The target is a four helix bundle protein from Bacillales.

Target sequence: MKEFQVRDFRKLLVYQKAMEWYGEISDIVKKLPWEEKDGIGKQIRRSSSSVSANLAEGNGQYYKQKDISFINNALGSAAETQMWLDALLQGGYIDQATHANLDEKAIEIRKMLVAMMKKIKNEIEEKKNIA

Starting minibinder sequence: PLHISAEMSSKQRAFMQVKASAAGKEVNELLFDEDQGLSDDEEMEKIDEMFRKVLADTREFMKKLLEAAQQ

A model of the two together, with the target as the first chain:
């Protein structure tokens, strides 16, 4: 009999990194002129928070296939956030050092998401081969 | 510094969403197609490459939007 296992997504390293990254981005958005807060500010806040939100939702899934789908969404959201970081740089709201720092964190998060996705796929295949 | 209007940001997001959705479908095909013969490291690199390409295409699209707005 398999034991019921409840994972705490808050202990995932990638979730912690995504939340710290979101916090840095949120601080930038708070400093934007009012006109940009409803434009780029709204977009980057949504996309960056979606990374951690998808991780939390996927971690609670009973079906591992759906977990992969949520990680897929998180990958897209991380890449979208990189695009909005480019837009903030182009608009002069962040300097190149700030952009590079946050962009590198997005790349790290994406690589961790891909590794997590592969681990889950392997778990799915192991269960299929038990017979 | 260039201003990115709400209209441009909406077009940019729409373009990005189409590209990211297509990449997600390719990821599912790659992960569950056992005929590829790829190692785990190779699969992970291909998935990362798919999203690097989405980002590159989206960056090029934004460049074109900004150039059009300046003319």
């Amino acid at each position: 009999m398999k034991e019921f296992q409840v994972r705490d997504f808050r202990k995932l390293l990638v979730y912690q990194k995504a939340m710290e990254w979101y916090g840095e981005i949120s601080d930038i958005v708070k400093k934007l002129p009012w006109e940009e807060k409803d434009g780029i500010g709204k977009q980057i806040r949504r996309s960056s928070s979606s990374v951690s939100a998808n991780l939390a939702e996927g971690n609670g899934q009973y079906y591992k296939q759906k977990d992969i789908s949520f990680i897929n969404n998180a990958l897209g959201s991380a890449a979208e956030t990189q695009m909005w970081l480019d837009a903030l740089l182009q608009g002069g709201y962040i300097d190149q050092a700030t952009h590079a720092n946050l962009d590198e964190k997005a790349i790290e998060i994406r690589k961790m998401l891909v590794a997590m996705m592969k681990k889950i796929k392997n778990e799915i295949e192991e269960k299929k081969n038990i017979a | 510094p260039l201003h990115i209007s709400a209209e441009m940001s909406s077009k940019q997001r729409a373009f990005m969403q189409v590209k990211a959705s297509a990449a997600g479908k390719e990821v599912n095909e790659l992960l569950f197609d056992e005929d590829q013969g790829l190692s785990d490291d190779e699969e992970m690199e291909k998935i990362d490459e798919m999203f690097r390409k989405v980002l590159a295409d989206t960056r090029e699209f934004m460049k074109k939007l900004l150039e059009a707005a300046q003319q």

All structures and binding changes described here are computed predictions, not measurements.

## Variant 1: M44->F

Per the model, binding after M44->F falls sharply relative to the parent, meaning the best design so far. In the binder's second helix, M44 rests against target V114, A115 and K118. With phenylalanine, no reliable bound arrangement emerges, perhaps because a rigid ring cannot fit where flexible methionine does. M44 stays.

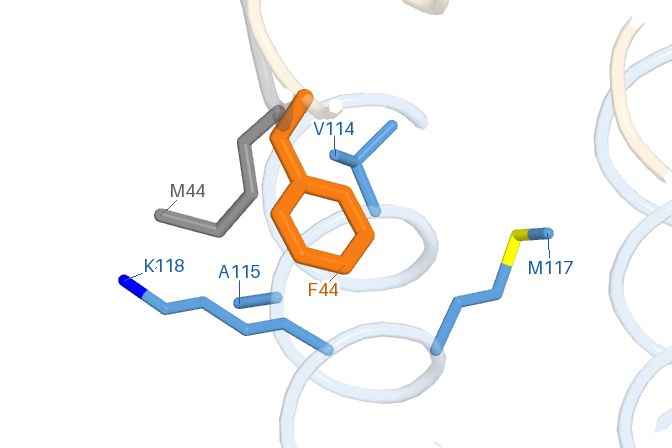
M44->F beside target V114, A115, M117 and K118, with the old side chain gray, the new one orange and target residues blue. Each close-up shows one of several predicted models, with close polar atoms joined by dashes; only those that persist from model to model count as bonds in the text.

## Variant 2: F32->D

Following F32->D, the binder is predicted to hold the target much more tightly. F32, in the first helix, lies against target Q65, I68 and K121. Aspartate trades that packing for a salt bridge with K121, which also gains a hydrogen bond from binder N28. This lysine seems better served by a negative charge than by a ring. The variant becomes the parent.

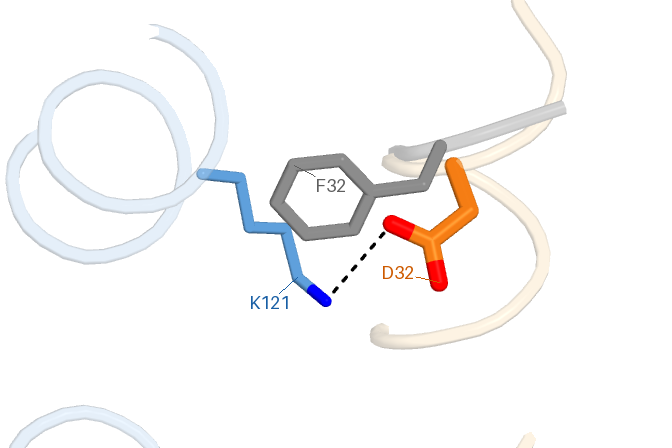
F32->D near target K121, with the old binder laid onto the new pose.

## Variant 3: L31->Q

The L31->Q variant is expected to bind far less tightly than the parent. Binder L31 nestles among target V114, M117, K118 and K121, and the glutamine version cannot be placed with confidence. Lysine stems are greasy despite their charged tips, so this patch probably suits leucine better than a polar amide. L31 is kept.

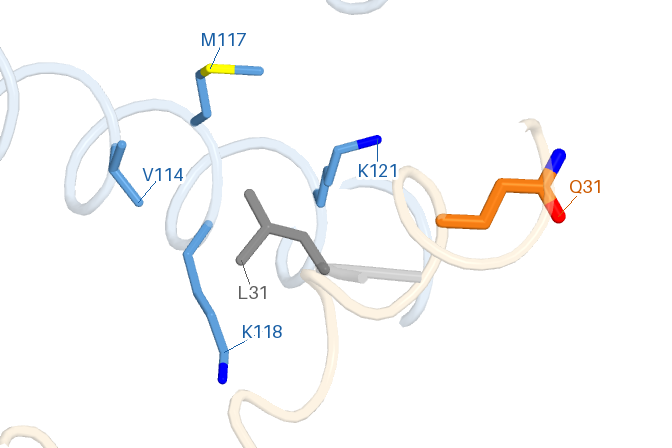
L31->Q laid onto the parent's pose, with target V114, M117, K118 and K121.

## Variant 4: M16->F

Modelled binding moves upward after M16->F. Both side chains reach from the first helix to target A79, E80 and M83, so the broader ring may simply cover the same surface more fully. The small side chain of target A79 plausibly leaves room for it. F16 is carried forward.

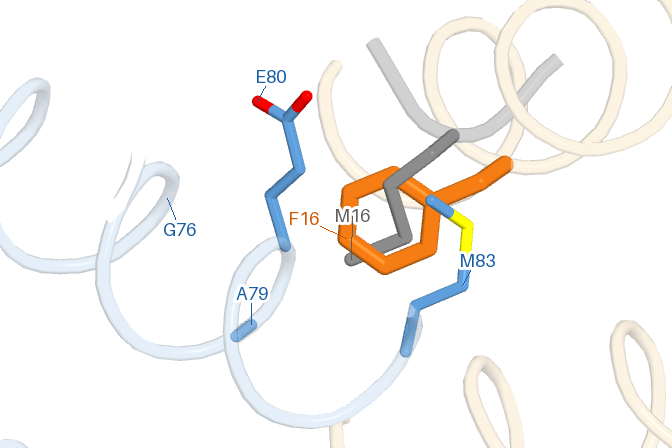
M16->F with target G76, A79, E80 and M83.

## Variant 5: P1->N

With P1->N, the binder is predicted to bind about as tightly as the parent. Its first residue shifts from target G92 to neighboring Y93, suggesting that this end of the chain can settle against the target loop in different ways. The parent keeps P1.

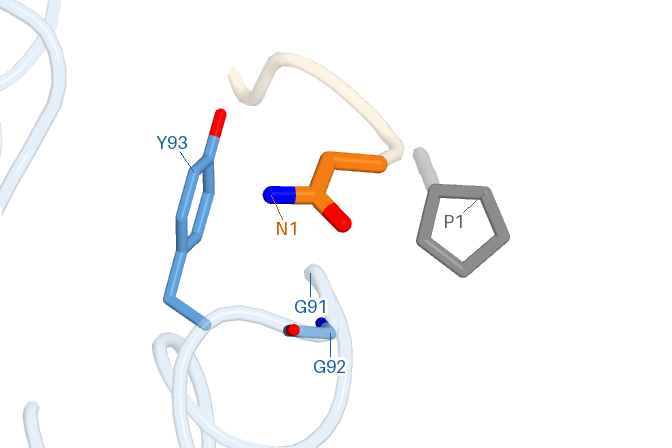
P1->N beside target G91, G92 and Y93.

## Variant 6: I47->L

The I47->L variant binds much more weakly than the parent in the model. Either residue touches target V114 from the second helix, while binder G24 loses its backbone hydrogen bond to target N72. Moving the side chain's branch point may disturb the fit, but the contacts do not explain so large a drop. I47 stays.

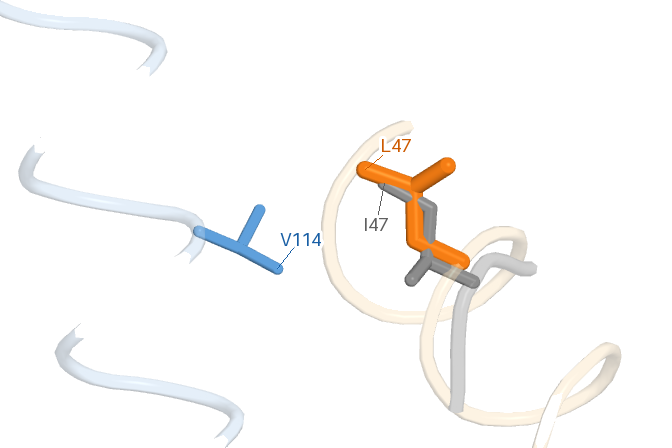
I47->L next to target V114.

## Variant 7: R13->E/L31->E

Computed binding drops steeply after R13->E/L31->E. Binder R13 forms a salt bridge with target E80, whereas E13 sets a like charge beside it. Binder E31 still touches target M117 but leaves K118 and K121 for I68. Repulsion at one site and charge on a greasy patch at the other could both contribute. Neither change is kept.

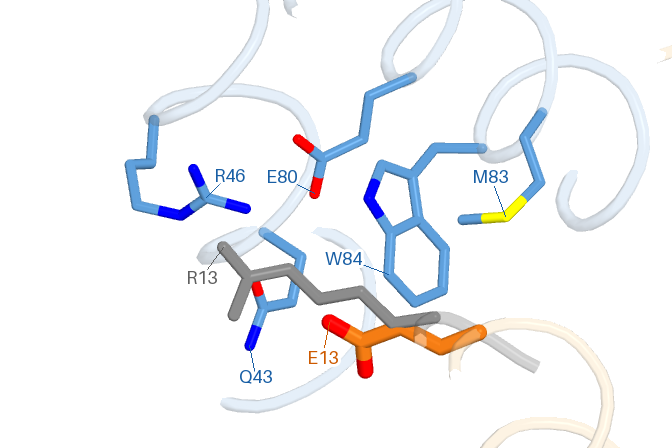
R13->E among target Q43, R46, E80, M83 and W84.

## Variant 8: L31->D/R59->K

Following L31->D/R59->K, the binder is expected to bind far less tightly. The short, charged D31 retains target K121 but loses M117 and K118. In the second helix, K59 only grazes target D86, with which arginine forms a salt bridge. Either loss could matter, and the parent stands.

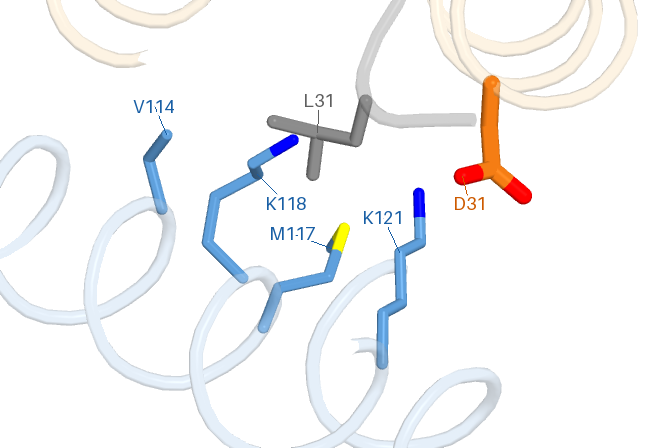
L31->D with target V114, M117, K118 and K121.

## Variant 9: H3->R/N28->S

The H3->R/N28->S variant has much weaker predicted binding than the parent. In the binder's opening loop, H3 hydrogen-bonds to target E36, which arginine scarcely reaches despite its opposite charge. Serine gives up the faint contacts of binder N28, and the whole binder shifts. The changes cannot be judged separately, and both are dropped.

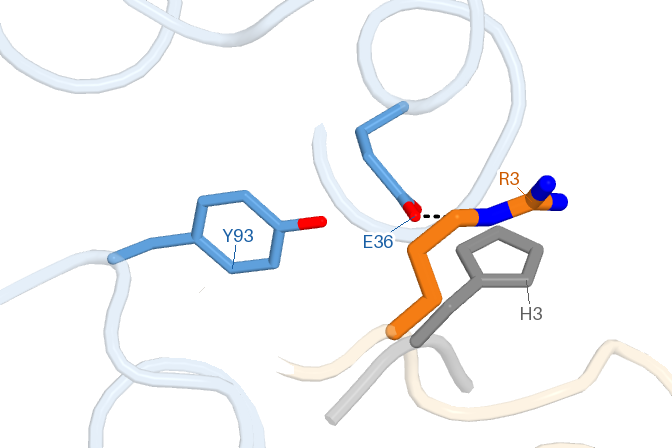
H3->R near target E36 and Y93.

## Variant 10: F51->E

Per the model, F51->E sends binding far downward. From the second helix, F51 contacts target L75, A79 and R110. Glutamate gains a salt bridge with R110 but abandons the nonpolar residues, and the charge pair apparently cannot repay that lost packing. F51 remains.

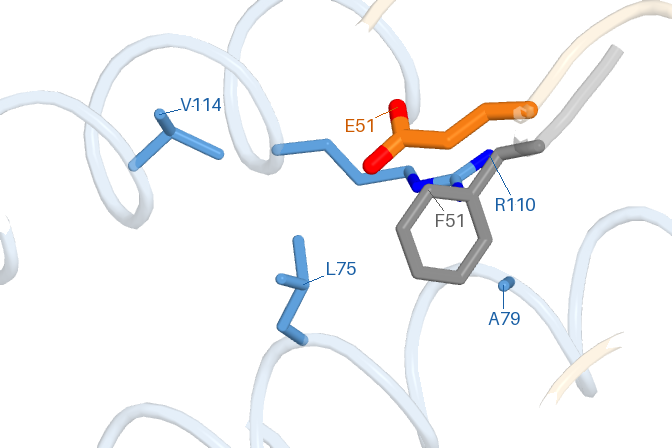
F51->E with target L75, A79, R110 and V114.

## Variant 11: L55->F

After L55->F, the binder is predicted to grip much less tightly. The ring keeps leucine's contacts with target Q82 and M83 and adds A79, but backbone hydrogen bonds from binder L2 to target G91 and binder G24 to target N72 disappear. Extra bulk on the second helix may strain the fit elsewhere. L55 stays.

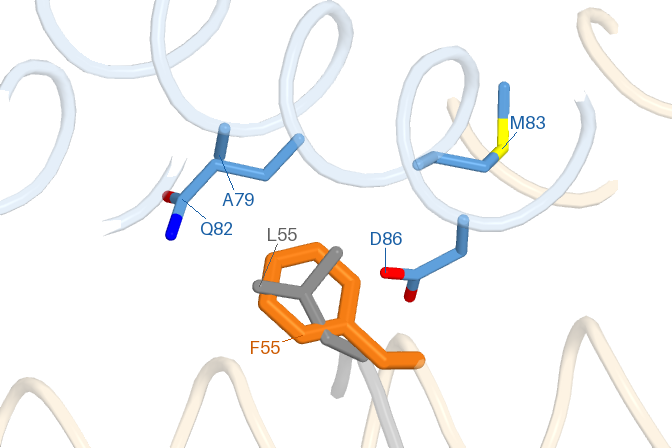
L55->F beside target A79, Q82, M83 and D86.

## Variant 12: I47->Q/R59->K

The I47->Q/R59->K variant is computed to bind far more weakly than the parent. It yields no dependable complex, so its new contacts are unknown. Plausibly, glutamine is too polar for target V114, while lysine lacks arginine's reach toward target D86. Neither is adopted.

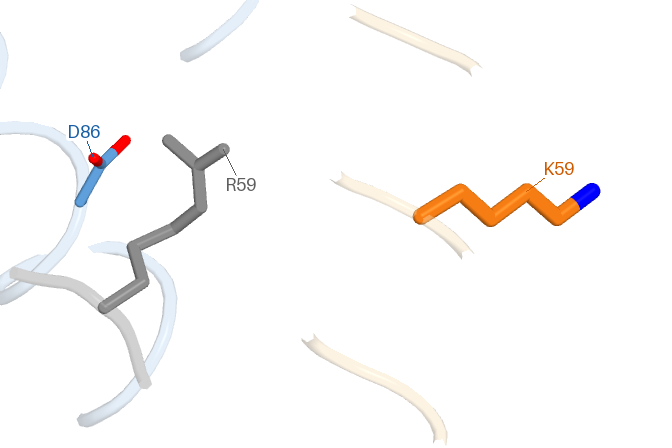
R59->K laid onto the parent's pose, near target D86.

## Variant 13: E43->H/L55->G

Modelled binding declines sharply after E43->H/L55->G. Histidine replaces a salt bridge to target K118 with a hydrogen bond and packing. Glycine loses leucine's hold on target Q82 and M83, and its flexibility may also loosen the second helix. The share of each change is unclear, and the parent is retained.

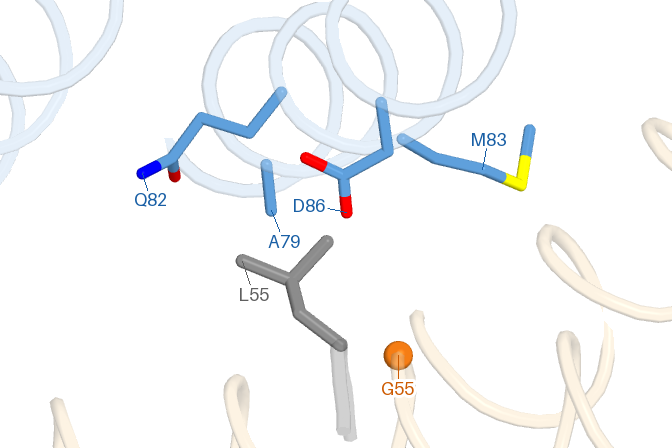
L55->G with target A79, Q82, M83 and D86.

## Variant 14: L2->V

Following L2->V, the binder is expected to bind about as well as the parent. Valine preserves the backbone hydrogen bond with target G91 and adds a backbone bond to target Y93. This loop position seems to work through its main chain, which would explain the tolerance. L2 stays.

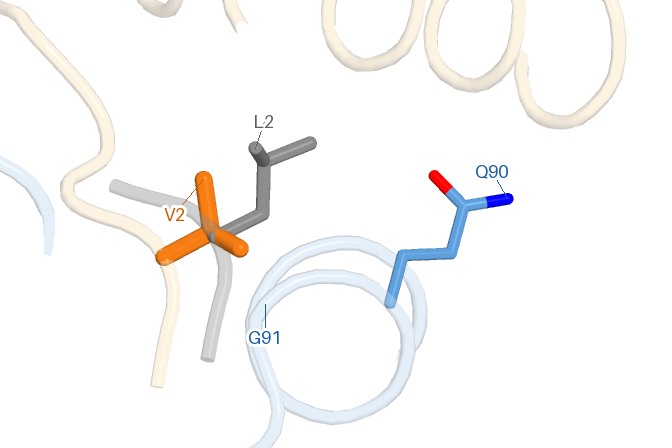
L2->V beside target Q90 and G91.

## Variant 15: P1->Q/N28->D

The P1->Q/N28->D variant roughly matches the parent in predicted binding. Like asparagine earlier, binder Q1 moves from target G92 to Y93. Binder D28 turns a glancing contact with target N72 into a hydrogen bond, with no evident net benefit for the pair. The parent is unchanged.

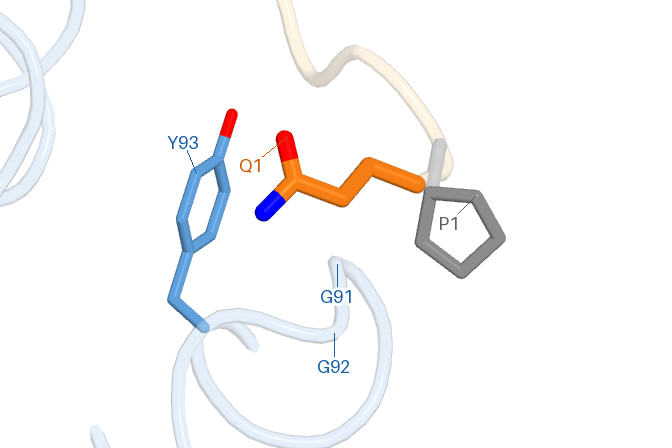
P1->Q near target G91, G92 and Y93.

## Variant 16: R13->L

Per the model, binding after R13->L moves neither clearly up nor down. Leucine loses the salt bridge with target E80 but escapes the like charge of target R46, and it lies against E80, M83 and W84. These effects may cancel, suggesting that the bridge is dispensable if packing survives. R13 is retained.

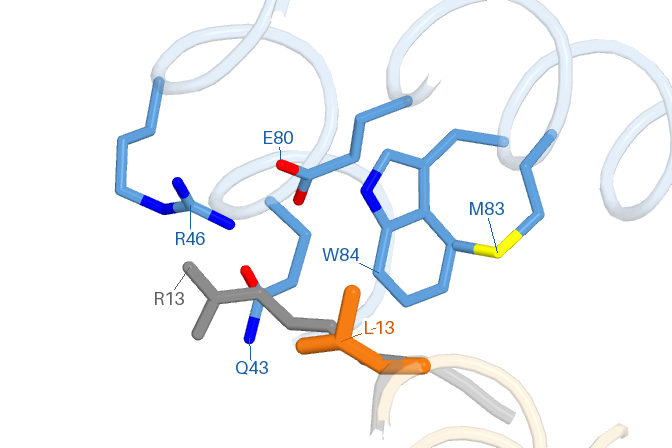
R13->L among target Q43, R46, E80, M83 and W84.

## Variant 17: A20->M/D48->N

With A20->M/D48->N, the binder is predicted to bind more tightly. On the first helix, A20 has no stable target contact, while the longer methionine brushes target G76 and A79. On the second, N48 stays against target K111 but gives up the salt bridge with R110. Elsewhere, binder N28 regains its hydrogen bond to target K121. The contacts do not clearly explain the gain, and both changes enter the parent together.

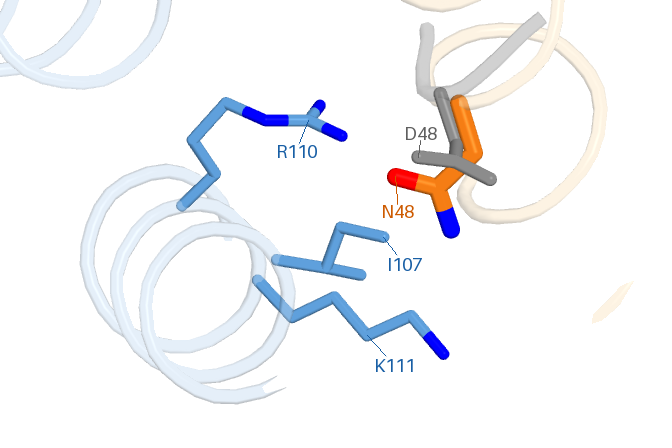
D48->N beside target I107, R110 and K111.

## Variant 18: S9->I

The S9->I variant binds more tightly than the parent in the model. Early in the first helix, serine touches only target W84. Isoleucine keeps that contact and extends to target G39, I40 and Q43, probably filling space that small, polar serine leaves open. I9 is carried forward.

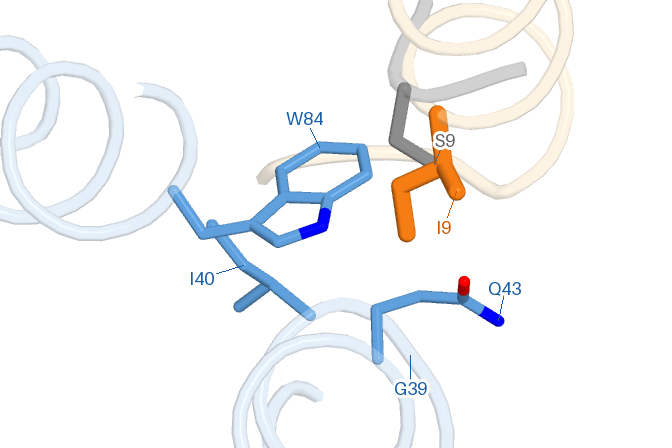
S9->I with target G39, I40, Q43 and W84.

## Variant 19: E34->P

Computed binding holds about level after E34->P. In the loop between the binder's helices, E34 only skims target N122, and proline makes no lasting contact. There seems to be little to lose here, and E34 stays.

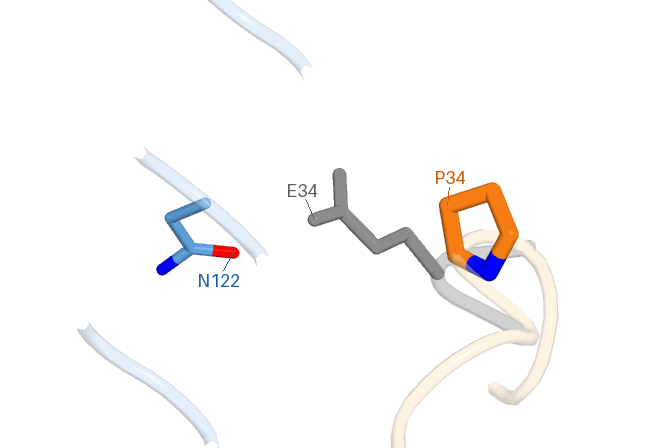
E34->P near target N122.

## The resulting design

The best design combines S9->I/M16->F/A20->M/F32->D/D48->N. It is predicted to bind far more tightly than the start, with a confidently modelled interface.

Final sequence: PLHISAEMISKQRAFFQVKMSAAGKEVNELLDDEDQGLSDDEEMEKINEMFRKVLADTREFMKKLLEAAQQ

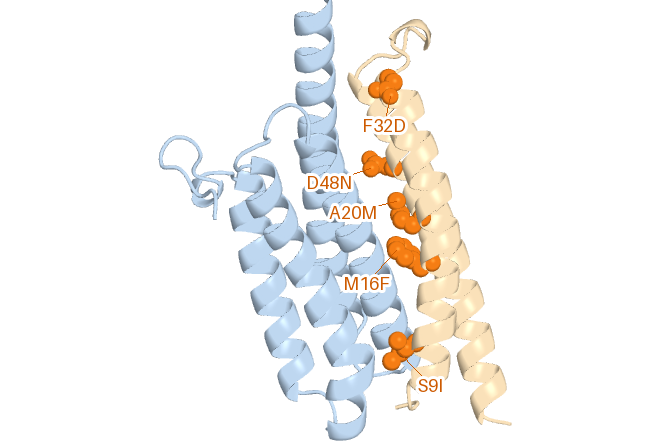
The final complex, with the target pale blue, the binder pale orange and side chains that differ from the start as orange spheres.

## What this target wants

The predictions favor well-fitted nonpolar side chains along both binder helices. On the first, these are I9 against target I40 and W84, F16 over target A79 and M83, and L31 beside target V114 and M117. On the second, they are M44 and I47 at target V114, F51 at target L75 and A79, and L55 at target Q82 and M83. Shape appears crucial: phenylalanine is favored at binder position 16 but disfavored at 44 and 55, and even leucine is a poor substitute at 47.

Around this core, the predictions favor binder D32 facing target K121, and M20 with N48 as a pair. They also support keeping binder H3, E43 and R59 opposite target E36, K118 and D86, respectively, though the evidence comes only from combined changes. Binder positions 1, 2 and 34 tolerate the replacements tried, and 13 accepts leucine. Above all, the predictions argue against polar or charged side chains at binder positions 31 and 51, even where a new salt bridge can form.